Fitting a minibinder to the mixed surface of YceD

A surface that mixes hydrocarbon with charge poses a chemical problem: burying its leucines pays, but stripping water from nearby carboxylates is costly unless they find new partners. The gammaproteobacterial large ribosomal RNA subunit accumulation protein YceD presents such a surface to a 71-residue minibinder. All structures and binding effects here are inferred by computation, not measured.

Target sequence: MYNRALMSLALPSRLDPWRAVDNRSVFVGRLPLSDLSRLRGSLLDAAGDVRFRLAFSRDEARRAVLCCEVAATLRLCCQRCLGALDHEVNSSTLLALVSGIDEERRLPECYDPLPVGDEPIRPGDLIEDELLLGLPQIPMHERVVCARQIPDVNLARARSGGANPFAVLAELERGR

Starting binder: DEEKIIFIQRLKSLENQAKQLKKLRRRKKFKKIIKEFLKEFEEIEKVEEFKEIFKESKDIKSFIEKLKKLL

Each round mutates the parent sequence, the best binder so far, and only improvements carry forward. Residues belong to the binder unless marked as the target's.

Round 1 changes Ile6 to Leu, Arg10 to Phe, Lys29 to Arg and Ile60 to Val. The isoleucines rest on target Met140 and Leu169, respectively, Arg10 hydrogen-bonds to target Gln137, and Lys29 bonds to target Ser91, Thr93 and Glu130. Predicted affinity falls steeply. No reliable bound structure emerges, so the cause cannot be traced.

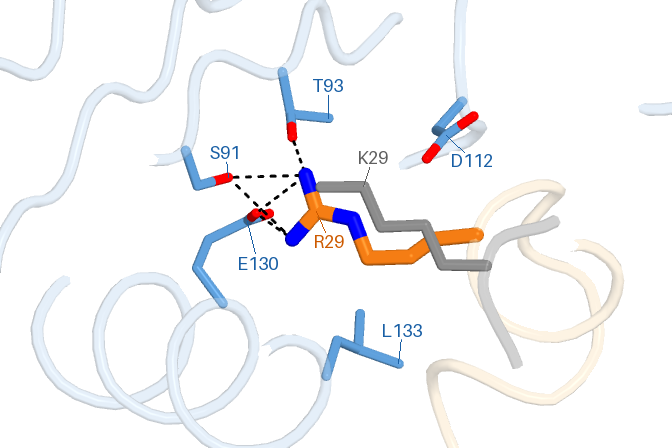
Lys29 to Arg, with the old side chain gray, the new one orange, and target Ser91, Thr93 and Glu130 blue. Each close-up shows one of several predicted models, with close polar atoms joined by dashes; the text goes by what most predictions agree on, which may be fewer bonds.

Round 2 changes Leu11, which grazes target Leu169, to Pro, and Arg26, salt-bridged to target Glu104, to Gln. The pair comes out far behind in the prediction. The binder cannot be placed with confidence, perhaps because proline disrupts its first helix.

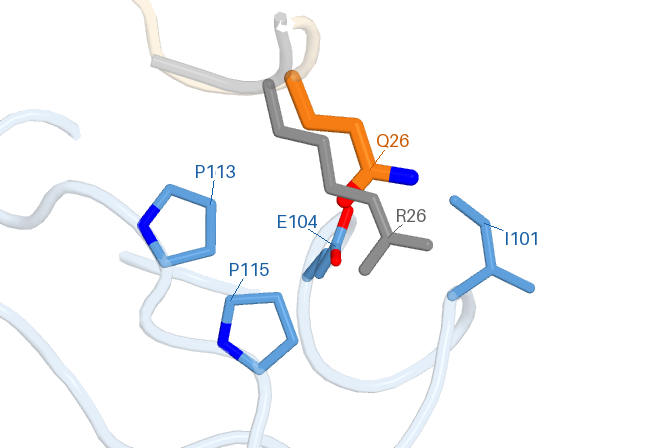
Arg26 to Gln, near target Glu104 and Pro115.

Round 3 changes Lys4 to Asn and Ile8 to Gln. Lys4 has no steady partner, while Ile8 lies against target Val168 and Leu169. The mutations are predicted to destabilize the complex. The binder shifts and neither new residue holds a contact, suggesting that an amide replaces isoleucine poorly on this nonpolar patch.

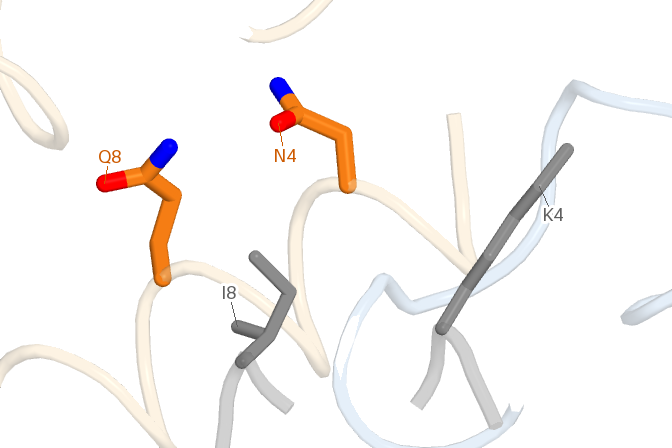
Ile8 to Gln and Lys4 to Asn, with the old binder overlaid on the new pose and no target residue close enough to draw.

Round 4 changes Lys12 to Asn, Gln17 to Leu, Arg27 to Lys and Phe63 to Leu. Gln17 brushes target Leu135 and Gln137, Arg27 forms salt bridges with target Asp112 and Glu130, and the others lack steady contacts. Predicted affinity rises, and all four enter the parent sequence. In a shifted pose, Leu17 meets target Leu132 and Asn12 grazes target Pro165, while Lys27 and Leu63 hold no contact. The new leucine pairing may supply the gain, although it is not tested alone.

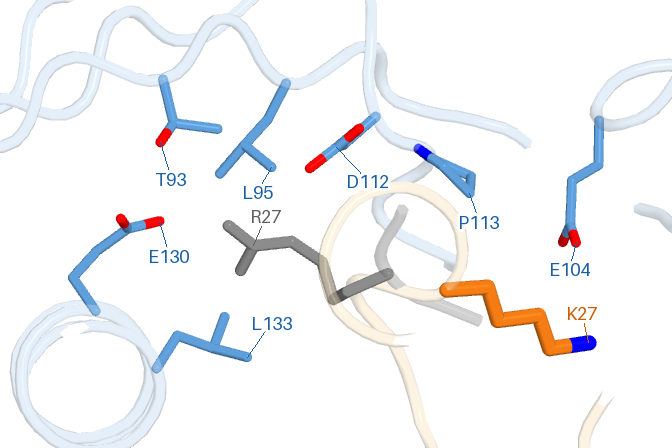
Arg27 to Lys, near target Leu95, Asp112 and Glu130.

Round 5 changes Leu21 to Thr in the loop after the first helix, where leucine covers target Asp129, Leu132 and Leu133. The variant comes out behind in the prediction. Thr21 only skims target Arg38 and Asp129, and is probably too short and polar to cover the target's leucines.

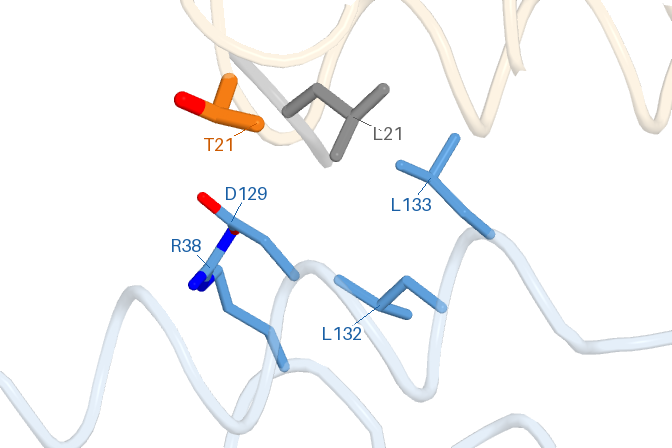
Leu21 to Thr, near target Arg38, Asp129, Leu132 and Leu133.

Round 6 changes Arg10 to Asp and Lys29 to Met. Arg10 touches target Gln137 and Ile138, and Lys29 bonds to target Thr93 and Glu130. Predicted affinity falls sharply, leaving no trustworthy pose. Removing two positive charges and adding a negative one plausibly suits this acidic site poorly.

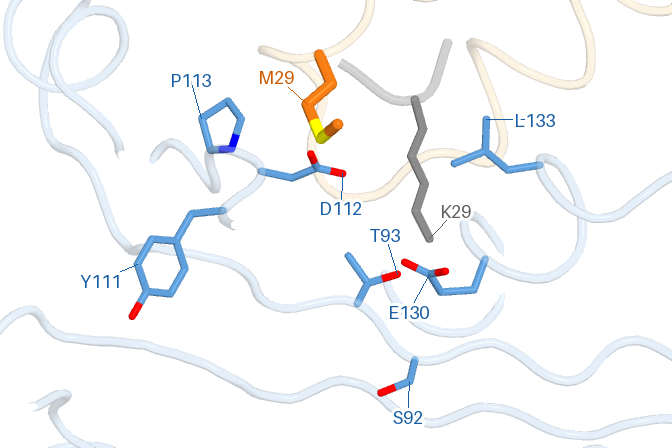
Lys29 to Met, overlaid on the earlier pose near target Thr93 and Glu130.

Round 7 changes Ser13 to Glu, Arg25 to Thr, Lys28 to Asn and Lys29 to Asn. Ser13 and Lys28 hydrogen-bond to the target's backbone, Arg25 leans on target Pro115, and Lys29 pairs with target Glu130. The set is predicted to destabilize the complex greatly. No dependable structure results, though lost hydrogen bonds and reduced positive charge could both contribute.

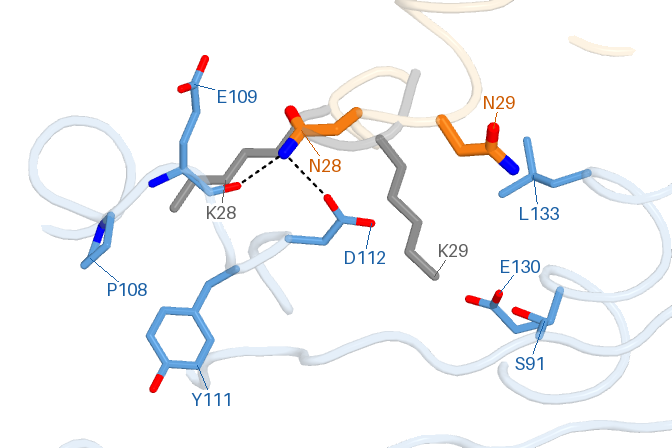
Lys28 to Asn and Lys29 to Asn, near target Tyr111, Asp112 and Glu130.

Round 8 changes Arg25, on target Pro115, to Phe, and Lys32, which has no steady partner, to Leu. Predicted affinity falls. Neither new side chain engages the target, and in the shifted pose Gln9 leaves target Phe166. The added hydrophobic surface apparently finds nothing to cover.

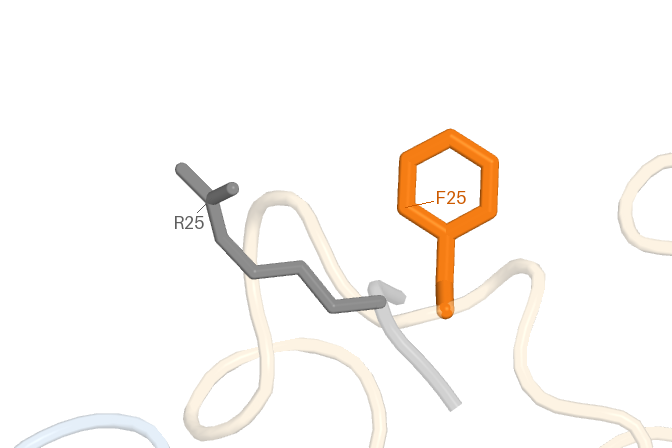
Arg25 to Phe, with the old binder overlaid on the new pose and no target residue near enough to show.

Round 9 changes Arg26, now only grazing target Asp112, to Glu. Predicted affinity is essentially unchanged, and the parent sequence stays. Glu26 rests against target Pro113. Tolerance of a reversed charge suggests that this arginine contributes little in the current pose.

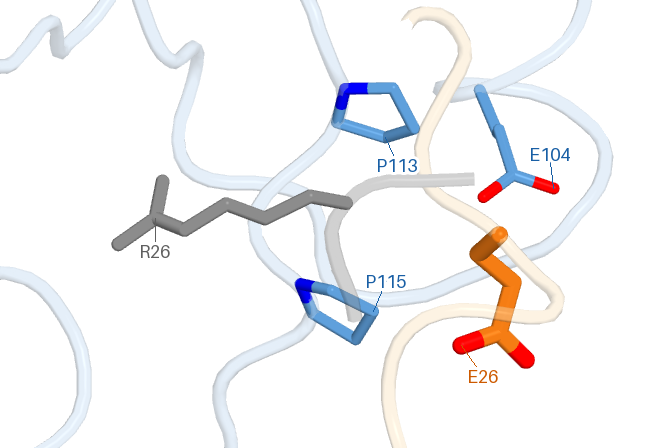
Arg26 to Glu, overlaid in the new pose near target Glu104, Pro113 and Pro115.

Round 10 changes Lys23, a loop residue without a steady target contact, to Thr. The variant comes out far ahead in the prediction and becomes the parent sequence. Thr23 sits against target Leu126, and its backbone hydrogen-bonds to target Asp129. The binder shifts, giving up some first-helix contacts while Leu24 reaches target Leu95 and Leu126. The compact, branched threonine probably helps seat the loop, whose backbone NH groups can serve as partners for the carboxylate.

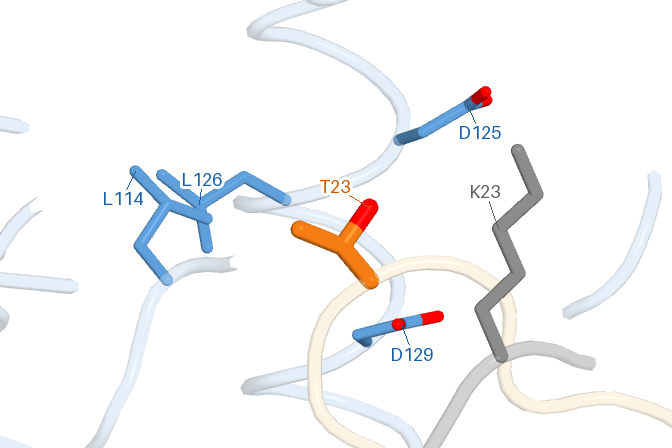
Lys23 to Thr, overlaid in the new pose near target Leu126 and Asp129.

Round 11 changes Ile6, which touches target Met140, to Glu. The prediction puts the two designs about level, so Ile6 remains. Glu6 lies against target Ile138, where its methylene groups may provide enough packing.

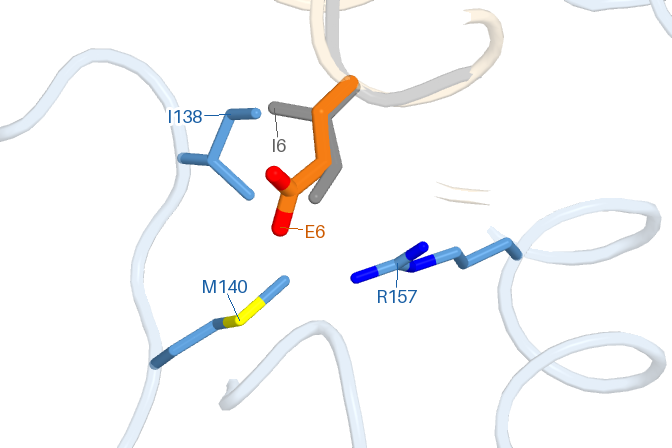
Ile6 to Glu, overlaid in the new pose near target Ile138 and Met140.

Round 12 changes Arg10 to Lys and Leu63 back to Phe. Arg10 hydrogen-bonds to target Gln137 and touches target Ile138, while Leu63 has no steady contact. The pair is predicted to stabilize the complex and is kept. Lys10 lies along both target residues without the hydrogen bond, and a shift brings Ile8 onto target Leu169 and Leu17 onto target Leu133. Phe63 stays off the interface but might help the binder's fold, so credit cannot be assigned.

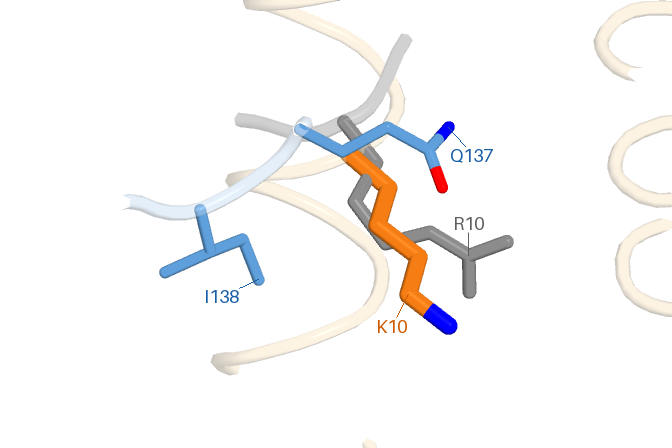
Arg10 to Lys, overlaid in the new pose near target Gln137 and Ile138.

Round 13 changes Gln20 to Thr and Lys28 to His. Gln20 contacts target Arg38 and Leu132, while Lys28 pairs with target Asp112 and hydrogen-bonds to the backbone of target Glu109 and Tyr111. Predicted affinity falls a long way. The binder adopts a different pose, with Thr20 grazing target Leu132 and His28 against target Pro113. Histidine, shorter and mostly neutral, probably cannot sustain lysine's network, though Thr20 may share the blame.

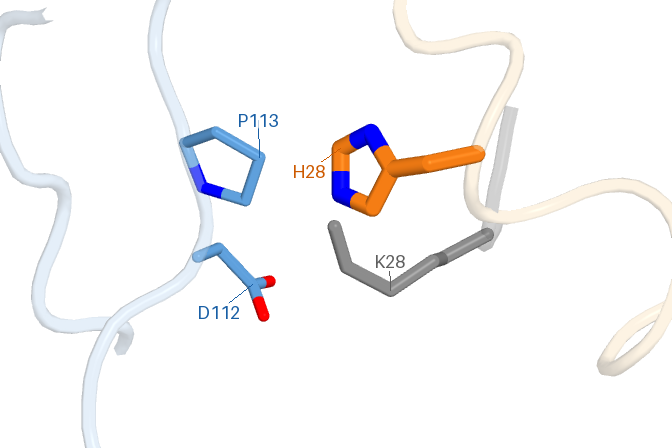
Lys28 to His, overlaid in the new pose near target Asp112 and Pro113.

Round 14 changes Leu24 to Trp and Lys31 to Arg. Leu24 nestles among target Leu95, Leu126, Asp129, Glu130 and Leu133, and Lys31 brushes target Glu104. The variant comes out far behind in the prediction. Neither new residue holds a contact, and the indole is probably too large for leucine's pocket.

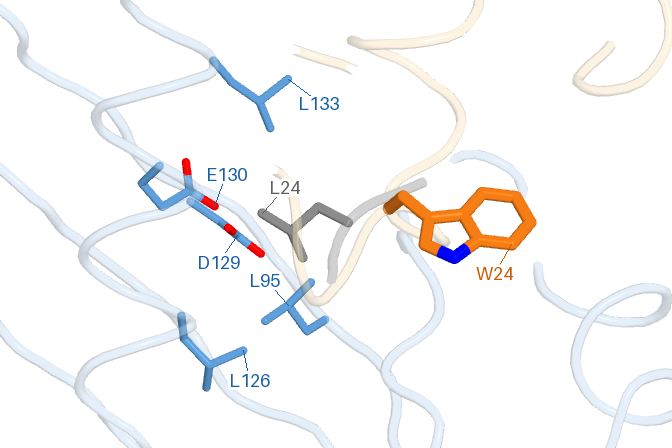
Leu24 to Trp, near target Leu95, Leu126 and Leu133.

Round 15 changes Ile5, now without a steady partner, to Leu, and Leu17, on target Leu132 and Leu133, to Trp. Together they are predicted to destabilize the complex severely. Trp17 lies against target Gln137 instead, and Gln20 loses target Arg38, suggesting that the bulky ring displaces the helix.

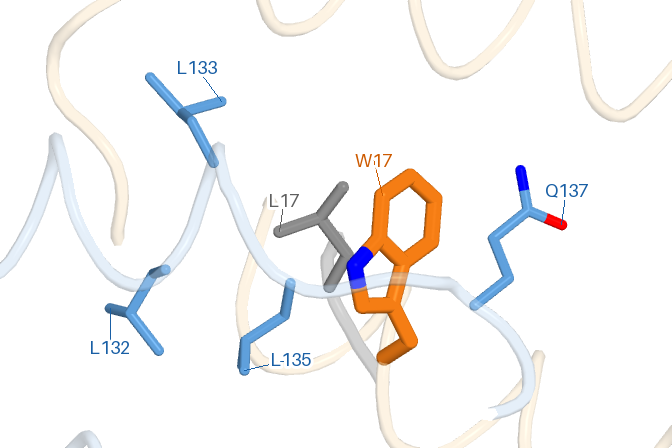
Leu17 to Trp, near target Leu132, Leu133 and Gln137.

Round 16 changes Leu17 to Asn and Leu24 to Ala, both at positions that cover the target's leucines. Predicted affinity falls steeply. Asn17 scarcely reaches target Leu132, and Ala24 keeps the backbone bond to target Asp129 but loses target Leu95, Leu126 and Glu130. Lost nonpolar burial likely outweighs a new salt bridge between Lys22 and target Asp125.

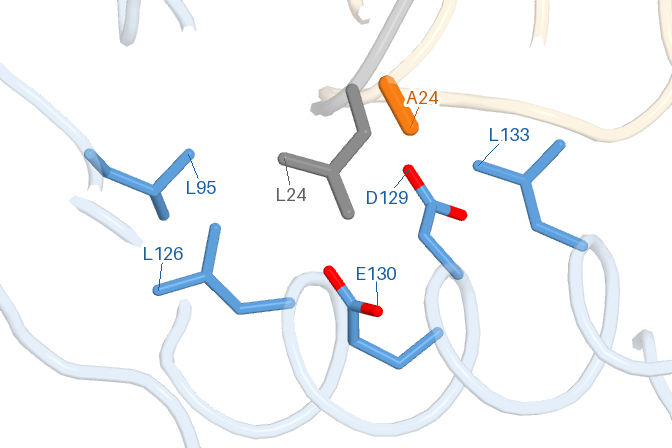
Leu24 to Ala, near target Leu95, Leu126, Asp129 and Leu133.

The best design comes from round 12 and carries Arg10 to Lys, Lys12 to Asn, Gln17 to Leu, Lys23 to Thr and Arg27 to Lys. Its predicted affinity is far above that of the starting binder, and its interface is modelled with confidence.

Final binder: DEEKIIFIQKLNSLENLAKQLKTLRRKKKFKKIIKEFLKEFEEIEKVEEFKEIFKESKDIKSFIEKLKKLL

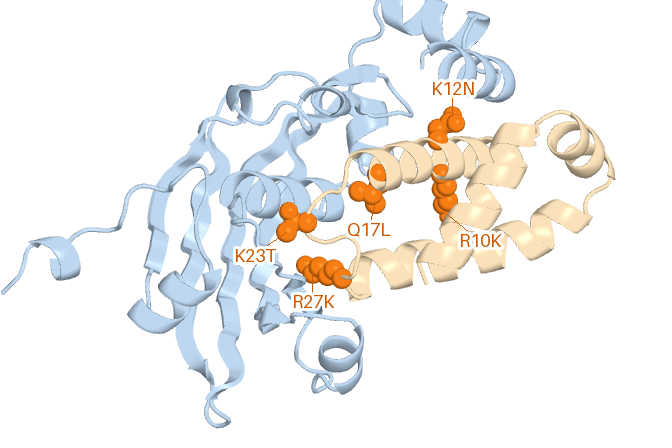
The final complex, with the target pale blue, the binder pale orange and side chains that differ from the start as orange spheres.

The predictions favor medium-sized aliphatic side chains at the center of this interface, where Leu17, Leu21 and Leu24 cover target Leu95, Leu126, Leu132 and Leu133. They also favor threonine at position 23, in a loop whose backbone from Lys22 to Leu24 hydrogen-bonds to target Asp129. Beside this core, positive side chains suit the acidic rim, with Lys27 and Lys28 pairing with target Glu130 and Asp112. Along the first helix, Lys10 and the small, polar Ser13 meet target Gln137, and nonpolar Ile8 covers target Leu169.

Positions 6 and 26 each tolerate glutamate in the parent sequence tested. The predictions disfavor threonine at 21 and, on the weaker evidence of combined mutations, bulky rings at 17 or 24, smaller or polar replacements for those leucines, proline in the first helix, and loss of positive charge at 10, 28 or 29.